Researcher: The target is a hotdog fold thioesterase from Rhodobacterales, possibly one domain of the protein. The site is a patch of strands and neighbouring loops.

Target sequence: MKDDTTRAPATPGLSGIERQRETVAGRREGPGIWKVLGFRLEAVSEGQAHLLAEPRPEMCNSNGTVHGGWYGTLLDSCMACAIGSKLAAGQGSTTLEYKVNILRSIPMGRVVRATGTAQHVGRSSGVAVGEVRDVETGQLYATGSTTCMVFTPKP

Starting minibinder: MDSFEDVLELGFALGKENNNGEIDDDARRQLAAMLYHAYDVLMYILGDEEEAIEQLKDFVLEYFANQ

Here is the predicted structure of the unmutated complex.
């Protein structure tokens, strides 16, 4: 049986940045993992996206510092959103590889901004960089880079 | 129709051109892993092997054109 539940429902005529603006406005939900990890899309522009996040204690590793995967998911998200902001209606993207450098542990109670910036978005690929900074102090906590594939579902 | 193996060979050939005619075993394995993952995602999303191969070829060509 052929069932389209494995594809995102068609969003009539919305480009990537238009869908993201709906998410910023609260009219569209982001990926479910954002709720789990405490991420919110703060703002988007062409080639750039900002997420806000605050790590919770259950997101720490066994040494009591923020889990490397938390940084990784946050950077993957902001970089993918930056690429997504340049996609046409009907296009999607998926991460093929990314790298994270964690430079400093985020203390509990801090709010951070993850900023993704697209360096290239073509018909078939996207490249972006990202950084995680303290909203209040500007302290750099982590950086990242990504390569994504861009795809177009066809009838 | 080309096969996934044809796309792998294209990627290896383009990788050799970008690296003075050589691609070492680690670079070859990394490229293969990336392309296998990309193919798996395309098959899941598109549900059509011919279309998946076509879009994967487009990715490979663009990826190496921007190296």
């Amino acid at each position: 049986m052929k069932d389209d539940t494995t594809r995102a429902p068609a969003t009539p005529g919305l480009s990537g940045i238009e869908r993201q603006r709906e998410t910023v406005a609260g009219r569209r939900e982001g990926p479910g993992i954002w709720k789990v990890l405490g991420f919110r899309l703060e703002a988007v522009s062409e080639g750039q996206a900002h997420l806000l996040a605050e790590p919770r204690p259950e997101m720490c590793n066994s040494n009591g510092t923020v889990h490397g995967g938390w940084y990784g998911t946050l950077l993957d998200s902001c970089m993918a959103c930056a690429i997504g902001s340049k996609l046409a209606a009907g296009q999607g993207s998926t991460t093929l590889e990314y790298k994270v450098n964690i430079l400093r542990s985020i203390p509990m109670g801090r709010v951070v901004r993850a900023t993704g910036t697209a360096q290239h978005v073509g018909r078939s690929s996207g490249v972006a960089v990202g950084e995680v900074r303290d909203v209040e102090t500007g302290q750099l906590y982590a950086t990242g880079s990504t390569t994504c594939m861009v795809f177009t579902p066809k009838p | 129709m080309d096969s996934f193996e044809d796309v792998l060979e294209l990627g290896f050939a383009l990788g050799k051109e970008n690296n003075n005619g050589e691609i070492d075993d680690d670079a070859r394995r990394q490229l293969a892993a990336m392309l296998y993952h990309a193919y798996d995602v395309l098959m899941y999303i598109l549900g059509d092997e011919e279309e998946a191969i076509e879009q994967l070829k487009d990715f490979v060509l663009e990826y190496f054109a921007n190296q």

How do they fit together?

Modeller: Binder helices 2 and 3 cover target strand residues such as L96 and M149, and reach the loop after target H120 and the target's tail around P153. All structures and binding outcomes here are computed predictions, with nothing measured. Each design is built on the best design so far and compared with it.

Researcher: What does Y44->I + L46->I + E51->R + F59->M do to the binder?

Modeller: Predicted affinity decreases sharply, and no reliable complex emerges. Originally, binder F59 lies against target L96, S124, S125 and M149, while L46 meets target P153 and E51 meets target K154. Y44 is peripheral. Losing the aromatic ring or placing arginine beside lysine could hurt, but the swaps can't be separated.

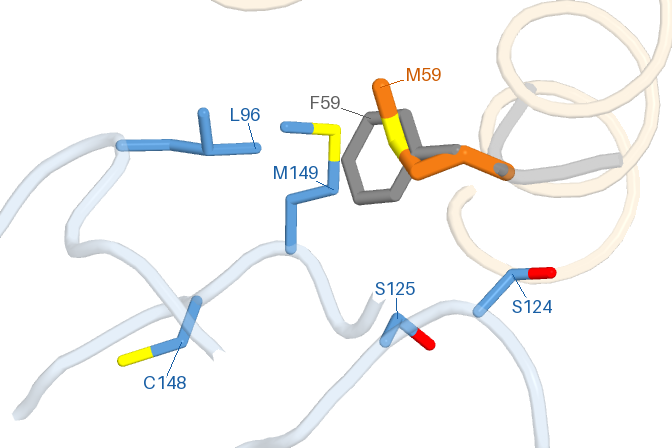
Binder F59->M near target L96, S124, S125 and M149, with the old side chain gray, the new one orange and target residues blue. These views use one predicted model apiece and draw its polar contacts as dashes; only those that persist from model to model count as bonds in the text.

Researcher: And E51->W alone?

Modeller: Predicted affinity is about unchanged. The glutamate rests only on target K154, whereas tryptophan spreads along P153, K154 and P155 and hydrogen-bonds to the T152 backbone. Binder D48 also gains a salt bridge to target K154, and D58 engages target R123 and S124. These additions bring no clear gain, so the starting design stays.

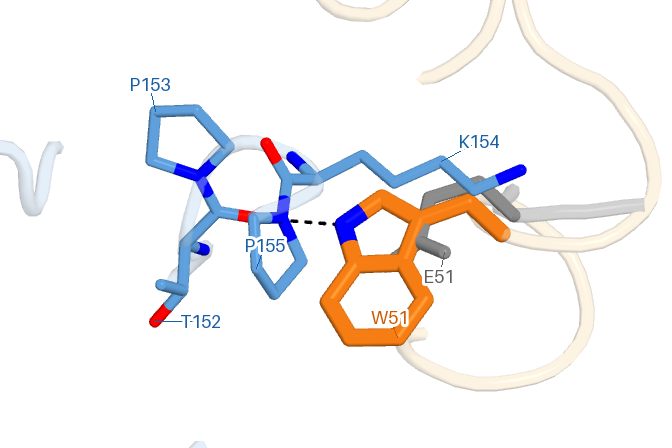
Binder E51->W beside target T152, P153, K154 and P155.

Researcher: How about Y44->G + L46->E + E51->L + Q55->N?

Modeller: It scores far below the start, with no dependable placement. Binder L46, which covers target P153, becomes charged, and asparagine may be too short to keep Q55's hydrogen bond to the target T152 backbone. Glycine could also loosen helix 2.

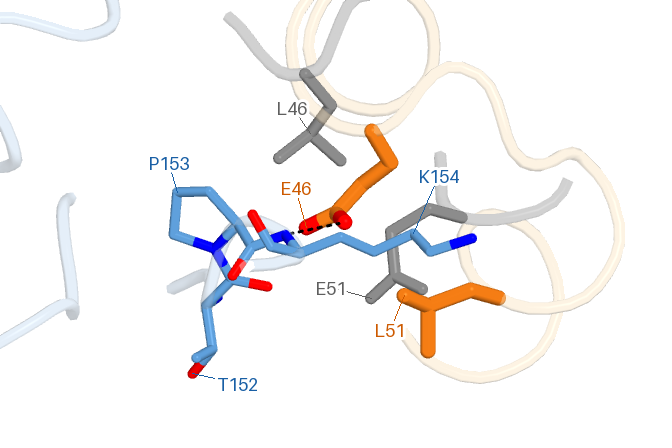
Binder L46->E + E51->L near target T152, P153 and K154.

Researcher: What about I45->V + Q55->E + F59->L + N66->R?

Modeller: This is expected to hurt badly, and the binding mode becomes uncertain. All four positions touch the target: I45 at F151, Q55 at T152, F59 around M149 and N66 at H120. Leucine may underfill the phenylalanine's space, though no single swap can be blamed.

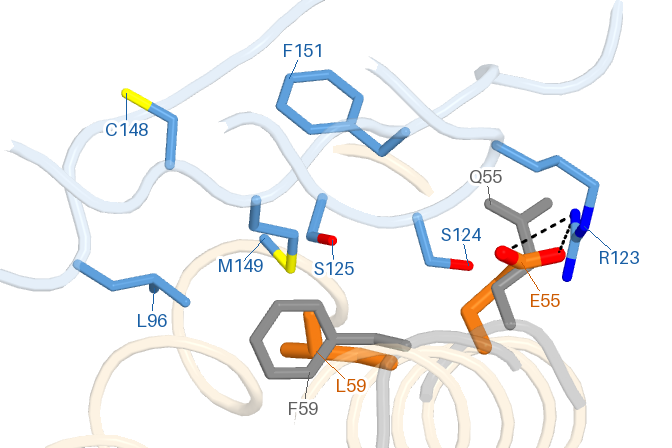
Binder F59->L + Q55->E near target L96, S124, M149 and F151.

Researcher: And D2->L + R29->A + Y44->R + N66->L?

Modeller: It scores about level with the start, which stays. Binder positions 2 and 29 make no lasting target contact, and position 44 loses only a glancing one with target T6. L66 rests on target H120 without asparagine's hydrogen bond, suggesting that bond is dispensable.

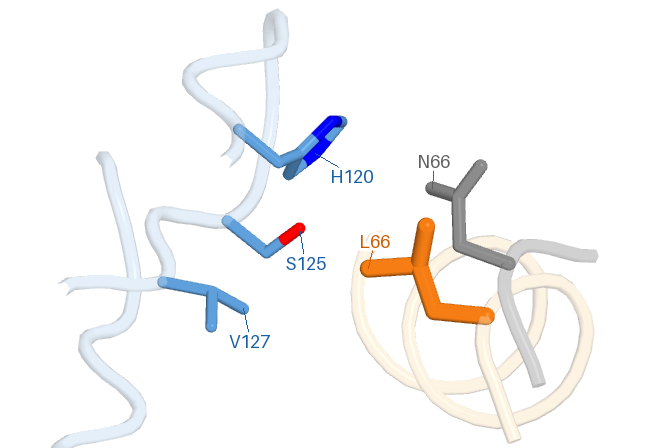
Binder N66->L beside target H120, S125 and V127.

Researcher: What happens with A38->I?

Modeller: Predicted affinity decreases steeply, leaving no trustworthy pose. Binder A38 sits against target L96 and M149. Isoleucine suits such partners chemically, so the likely problem is size: its branched side chain may hold helix 2 off the strands.

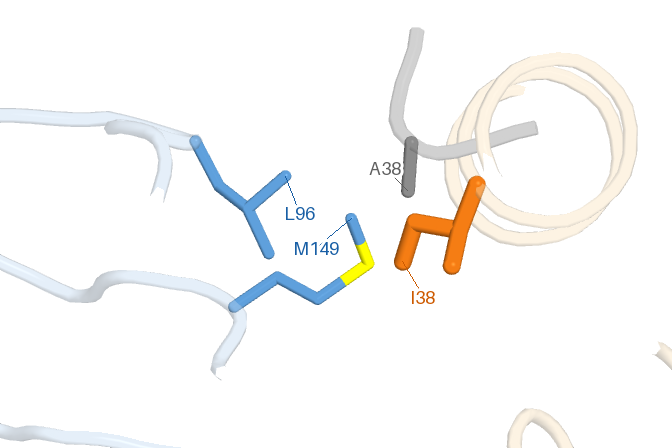
Binder A38->I beside target L96 and M149.

Researcher: And L46->S?

Modeller: It is expected to hurt. Binder L46 leans on target P153, while serine makes no persistent contact. A small polar group probably can't replace leucine's hydrophobic cover over the proline ring.

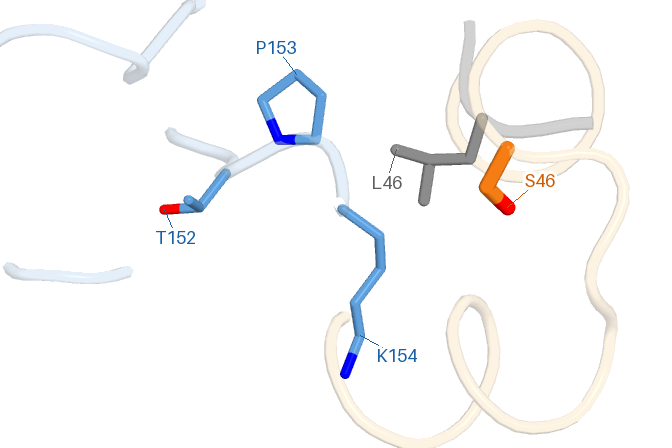
Binder L46->S near target T152, P153 and K154.

Researcher: What does Q30->R do?

Modeller: Predicted affinity increases, making this the best design so far. Neither glutamine nor arginine at this helix 2 position holds a steady target contact in these models, so the contacts don't explain the gain. R30 is carried forward.

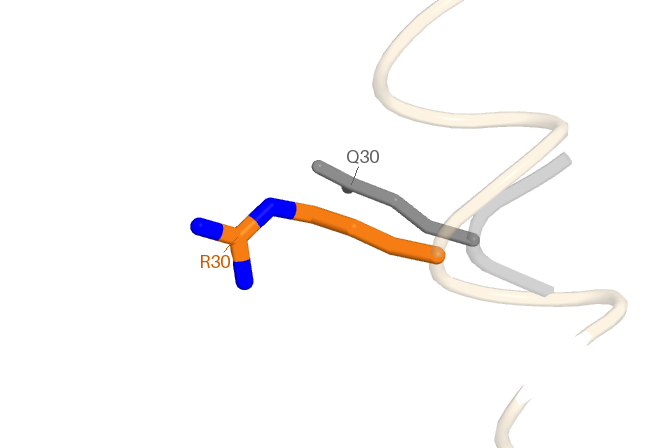
Binder Q30->R, with no target residue close enough to draw.

Researcher: How does A38->G + E51->W + L61->I + N66->L fare?

Modeller: It scores above the best design so far, and all four swaps are kept. Binder E51 has no stable contact in the parent, while W51 lines target P153 through P155 and bonds to the T152 backbone. G38 only grazes target L96 and M149, L66 stays on target H120, and I61 is off the interface. Binder D58 and E62 gain hydrogen bonds to target S124. Glycine may let the helices settle closer, but since E51->W alone is neutral in the starting design, credit belongs to the combination.

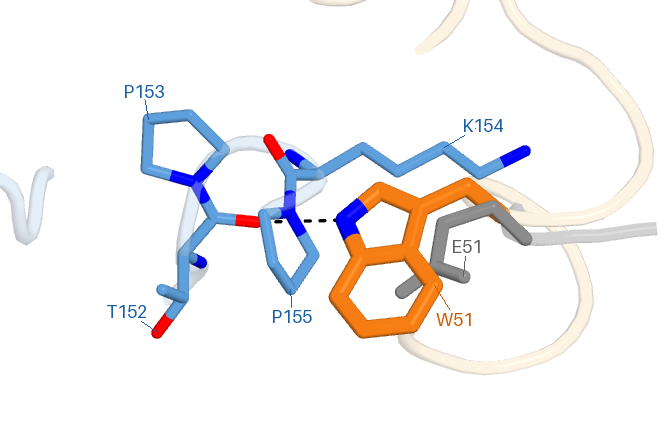
Binder E51->W alongside target T152, P153, K154 and P155.

Researcher: What about M34->E + L42->Y + L46->P + L56->M?

Modeller: Predicted affinity decreases greatly, with no credible docking. Binder M34 covers target L96 and E97, so glutamate would bring like charges together. Tyrosine may crowd L42's place on target M149 and F151. L46 and L56 touch only lightly here, but proline could distort the end of helix 2.

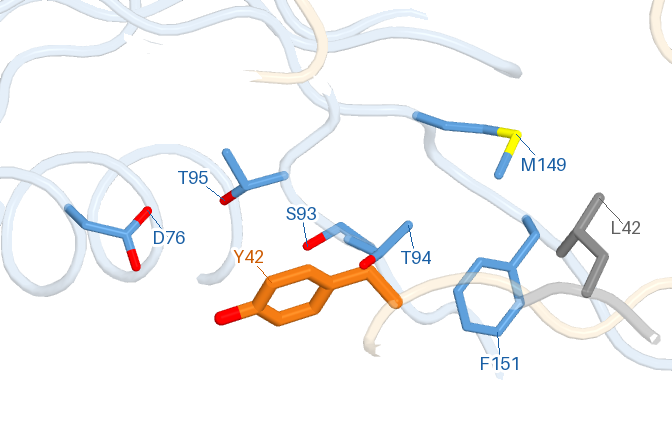
Binder L42->Y, laid onto the earlier design's pose, near target T94, M149 and F151.

Researcher: And V41->Y + I45->L + D58->M + E62->R?

Modeller: It scores far below the best design so far and finds no convincing position. Binder E62 hydrogen-bonds to target H120, S124 and S125, an arrangement a long, positive arginine is unlikely to reproduce. Tyrosine may also overfill V41's spot on target T94. The I45 contact with target F151 and the D58 bond to target S124 are at stake too.

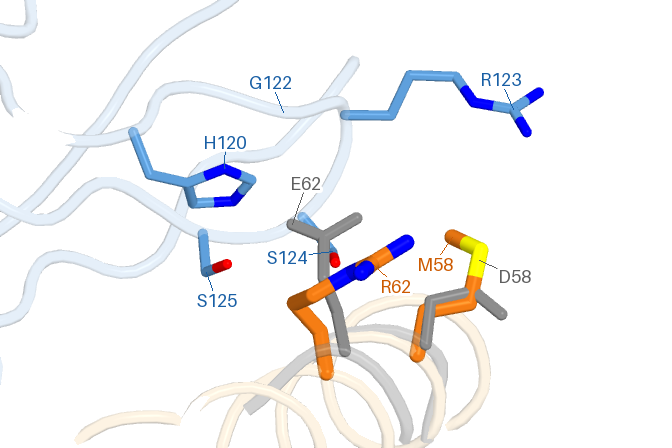
Binder E62->R + D58->M near target H120, R123, S124 and S125.

Researcher: What does E62->Q do by itself?

Modeller: It is expected to hurt. Glutamine keeps the hydrogen bonds to target S124 and S125 but loses the one to H120, while binder F59 gains a backbone bond to target S124. The shapes are so similar that the carboxylate itself probably matters, as a charged acceptor for this loop's donors.

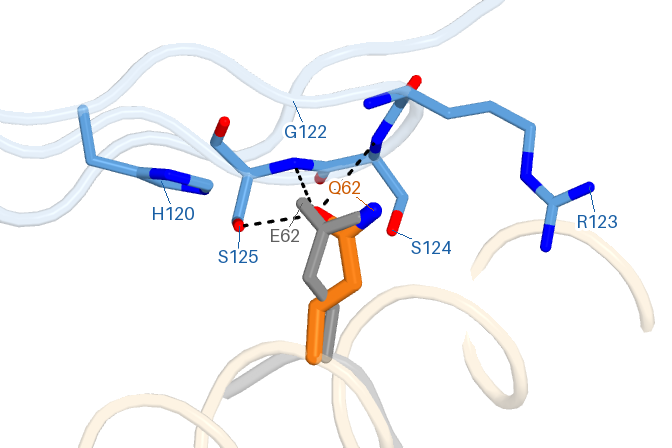
Binder E62->Q beside target H120, G122, S124 and S125.

Researcher: And I45->V on its own?

Modeller: Predicted affinity holds about steady, and the swap isn't kept. Both side chains rest on target F151, so isoleucine's extra carbon seems to add little.

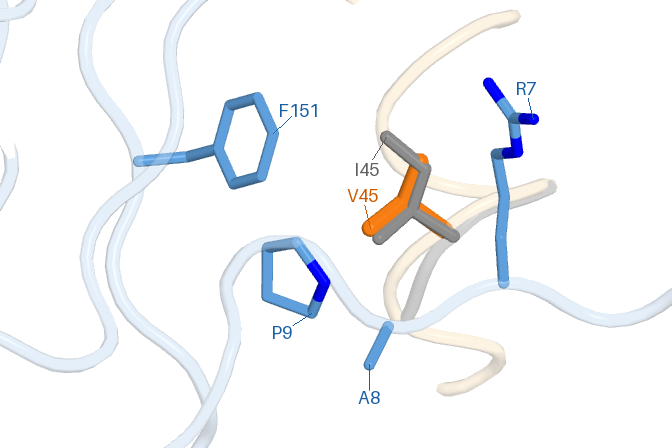
Binder I45->V, with the old binder laid onto the new pose, near target R7, A8, P9 and F151.

Researcher: How about F12->E + L14->K + R28->K + I45->V?

Modeller: Predicted affinity increases, and this becomes the best design so far, carrying all four swaps. Binder V45 still meets target F151, and M34 gains contact with target T147. Positions 12, 14 and 28 have no regular target contact before or after. With I45->V neutral alone, they may act indirectly, perhaps through the binder's fold, but the contacts leave that open.

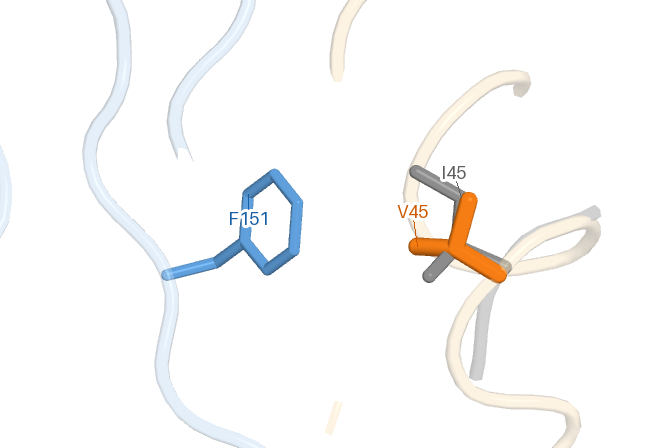
Binder I45->V beside target F151.

Researcher: What comes of G15->A + R30->E + Y36->S + Y44->R?

Modeller: It scores below the best design so far. In that parent, binder R30 forms a salt bridge with target E97, which glutamate can't make. Binder M34 also loses target T147, though Y63 gains a hydrogen bond to target E97. The other swapped positions lack steady contacts, so the charge reversal is a plausible but unisolated cause.

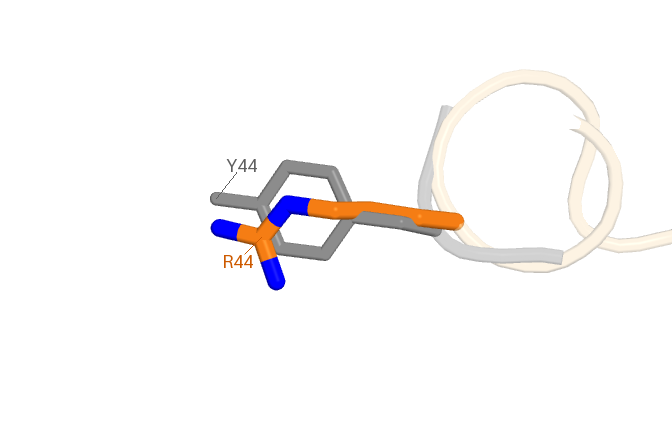
Binder Y44->R, with no target residue near enough to draw.

Researcher: And R30->E + H37->Q + W51->E + E54->R?

Modeller: This is expected to hurt severely. The bridge to target E97 goes again, and binder E51 touches only K154 of the target tail that tryptophan covers. Binder R54, unlike the uninvolved glutamate it replaces, puts positive charge near target K154. Q37 keeps contact with target L96, but the M34 contact with target T147 and the D58 bond to target S124 disappear. Several losses probably add up.

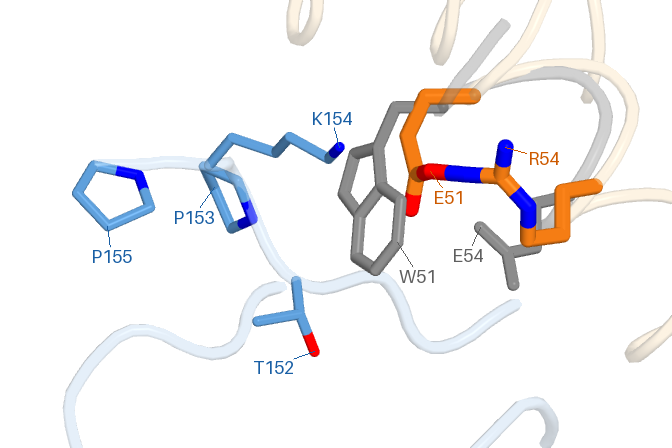
Binder W51->E + E54->R near target T152, P153, K154 and P155.

Researcher: What about H37->K?

Modeller: Predicted affinity is essentially the same, so histidine stays. Lysine preserves the contact with target L96 and adds a hydrogen bond to the target T95 backbone, which may barely repay the cost of pinning a flexible side chain.

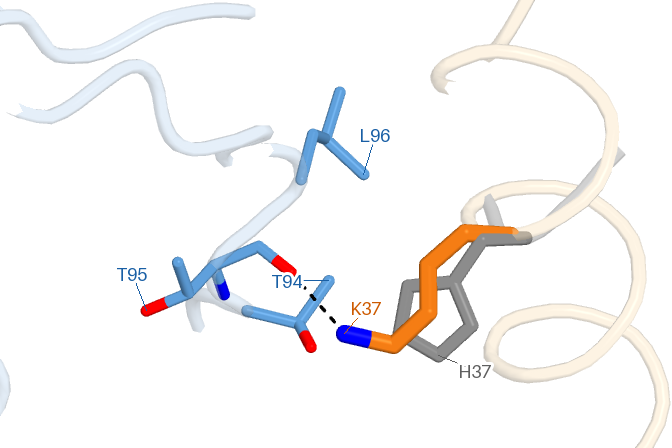
Binder H37->K beside target T94, T95 and L96.

Researcher: And L56->H?

Modeller: Predicted affinity decreases. Binder L56 only brushes target M149, and histidine makes fuller contact. However, a polar ring may be costly beside methionine, or may disturb the binder's own packing.

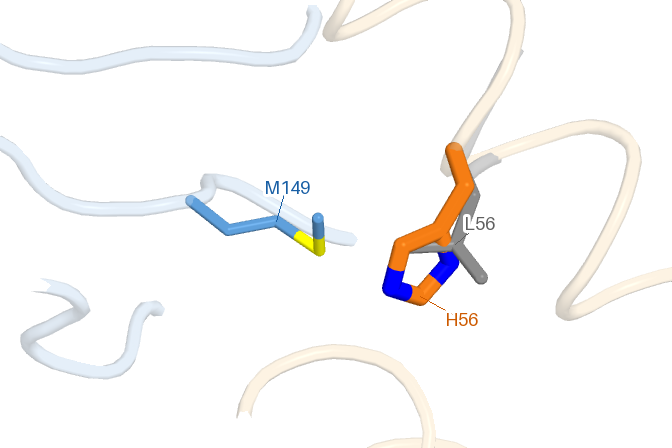
Binder L56->H beside target M149.

Researcher: How does H37->Y + V45->D + L46->V + D48->E fare?

Modeller: It scores far below the best design so far, with no well-defined complex. Aspartate puts charge where binder V45 meets target F151, and valine shortens L46's reach toward target P153. The other swaps may upset H37's fit on target L96 and D48's salt bridge to target K154. Their shares are unknown.

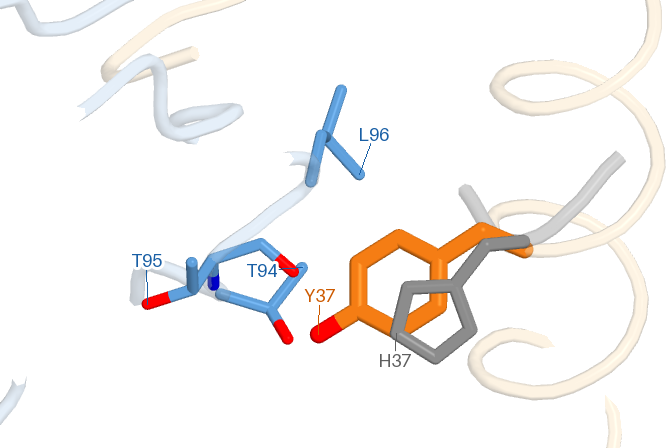
Binder H37->Y, laid onto the earlier design's pose, near target T94, T95 and L96.

Researcher: Which design is best overall?

Modeller: The one carrying F12->E + L14->K + R28->K + Q30->R + A38->G + I45->V + E51->W + L61->I + N66->L. Its predicted affinity is far above the start's, and its interface is modelled with confidence.

Final sequence: MDSFEDVLELGEAKGKENNNGEIDDDAKRRLAAMLYHGYDVLMYVLGDEEWAIEQLKDFVIEYFALQ

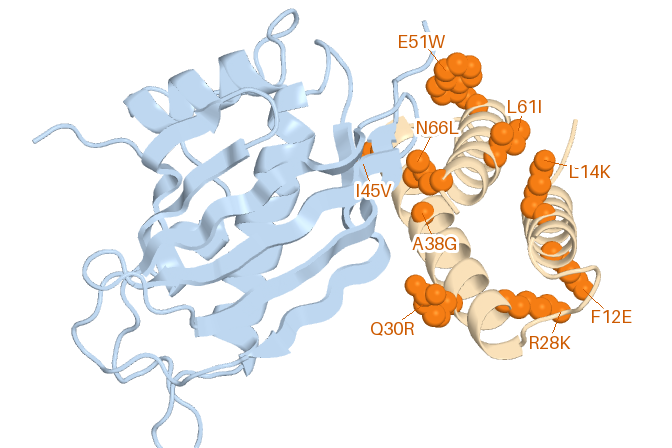
The final complex, with the target pale blue, the binder pale orange and side chains that differ from the start as orange spheres.

Researcher: What does this target want from a binder?

Modeller: The predictions favor a close hydrophobic fit over target T94, L96, M149 and F151, supplied by binder M34, V41, L42, F59 and valine or isoleucine at 45. Those preferences rest mostly on contacts and combined swaps. Single swaps argue more directly for a small residue at binder position 38, leucine at 46 and 56, and glutamate at 62 facing target H120 and its loop.

At the edges, they favor binder R30 near target E97, with D48, W51 and Q55 along the target's tail, although the tryptophan gives no predicted gain alone. Binder position 37 accepts histidine or lysine, and 66 appears to accept asparagine or leucine. Avoid bulk at 38, polar groups in the hydrophobic patch, and like charges facing target E97 or K154. Extra contacts alone don't ensure higher predicted affinity.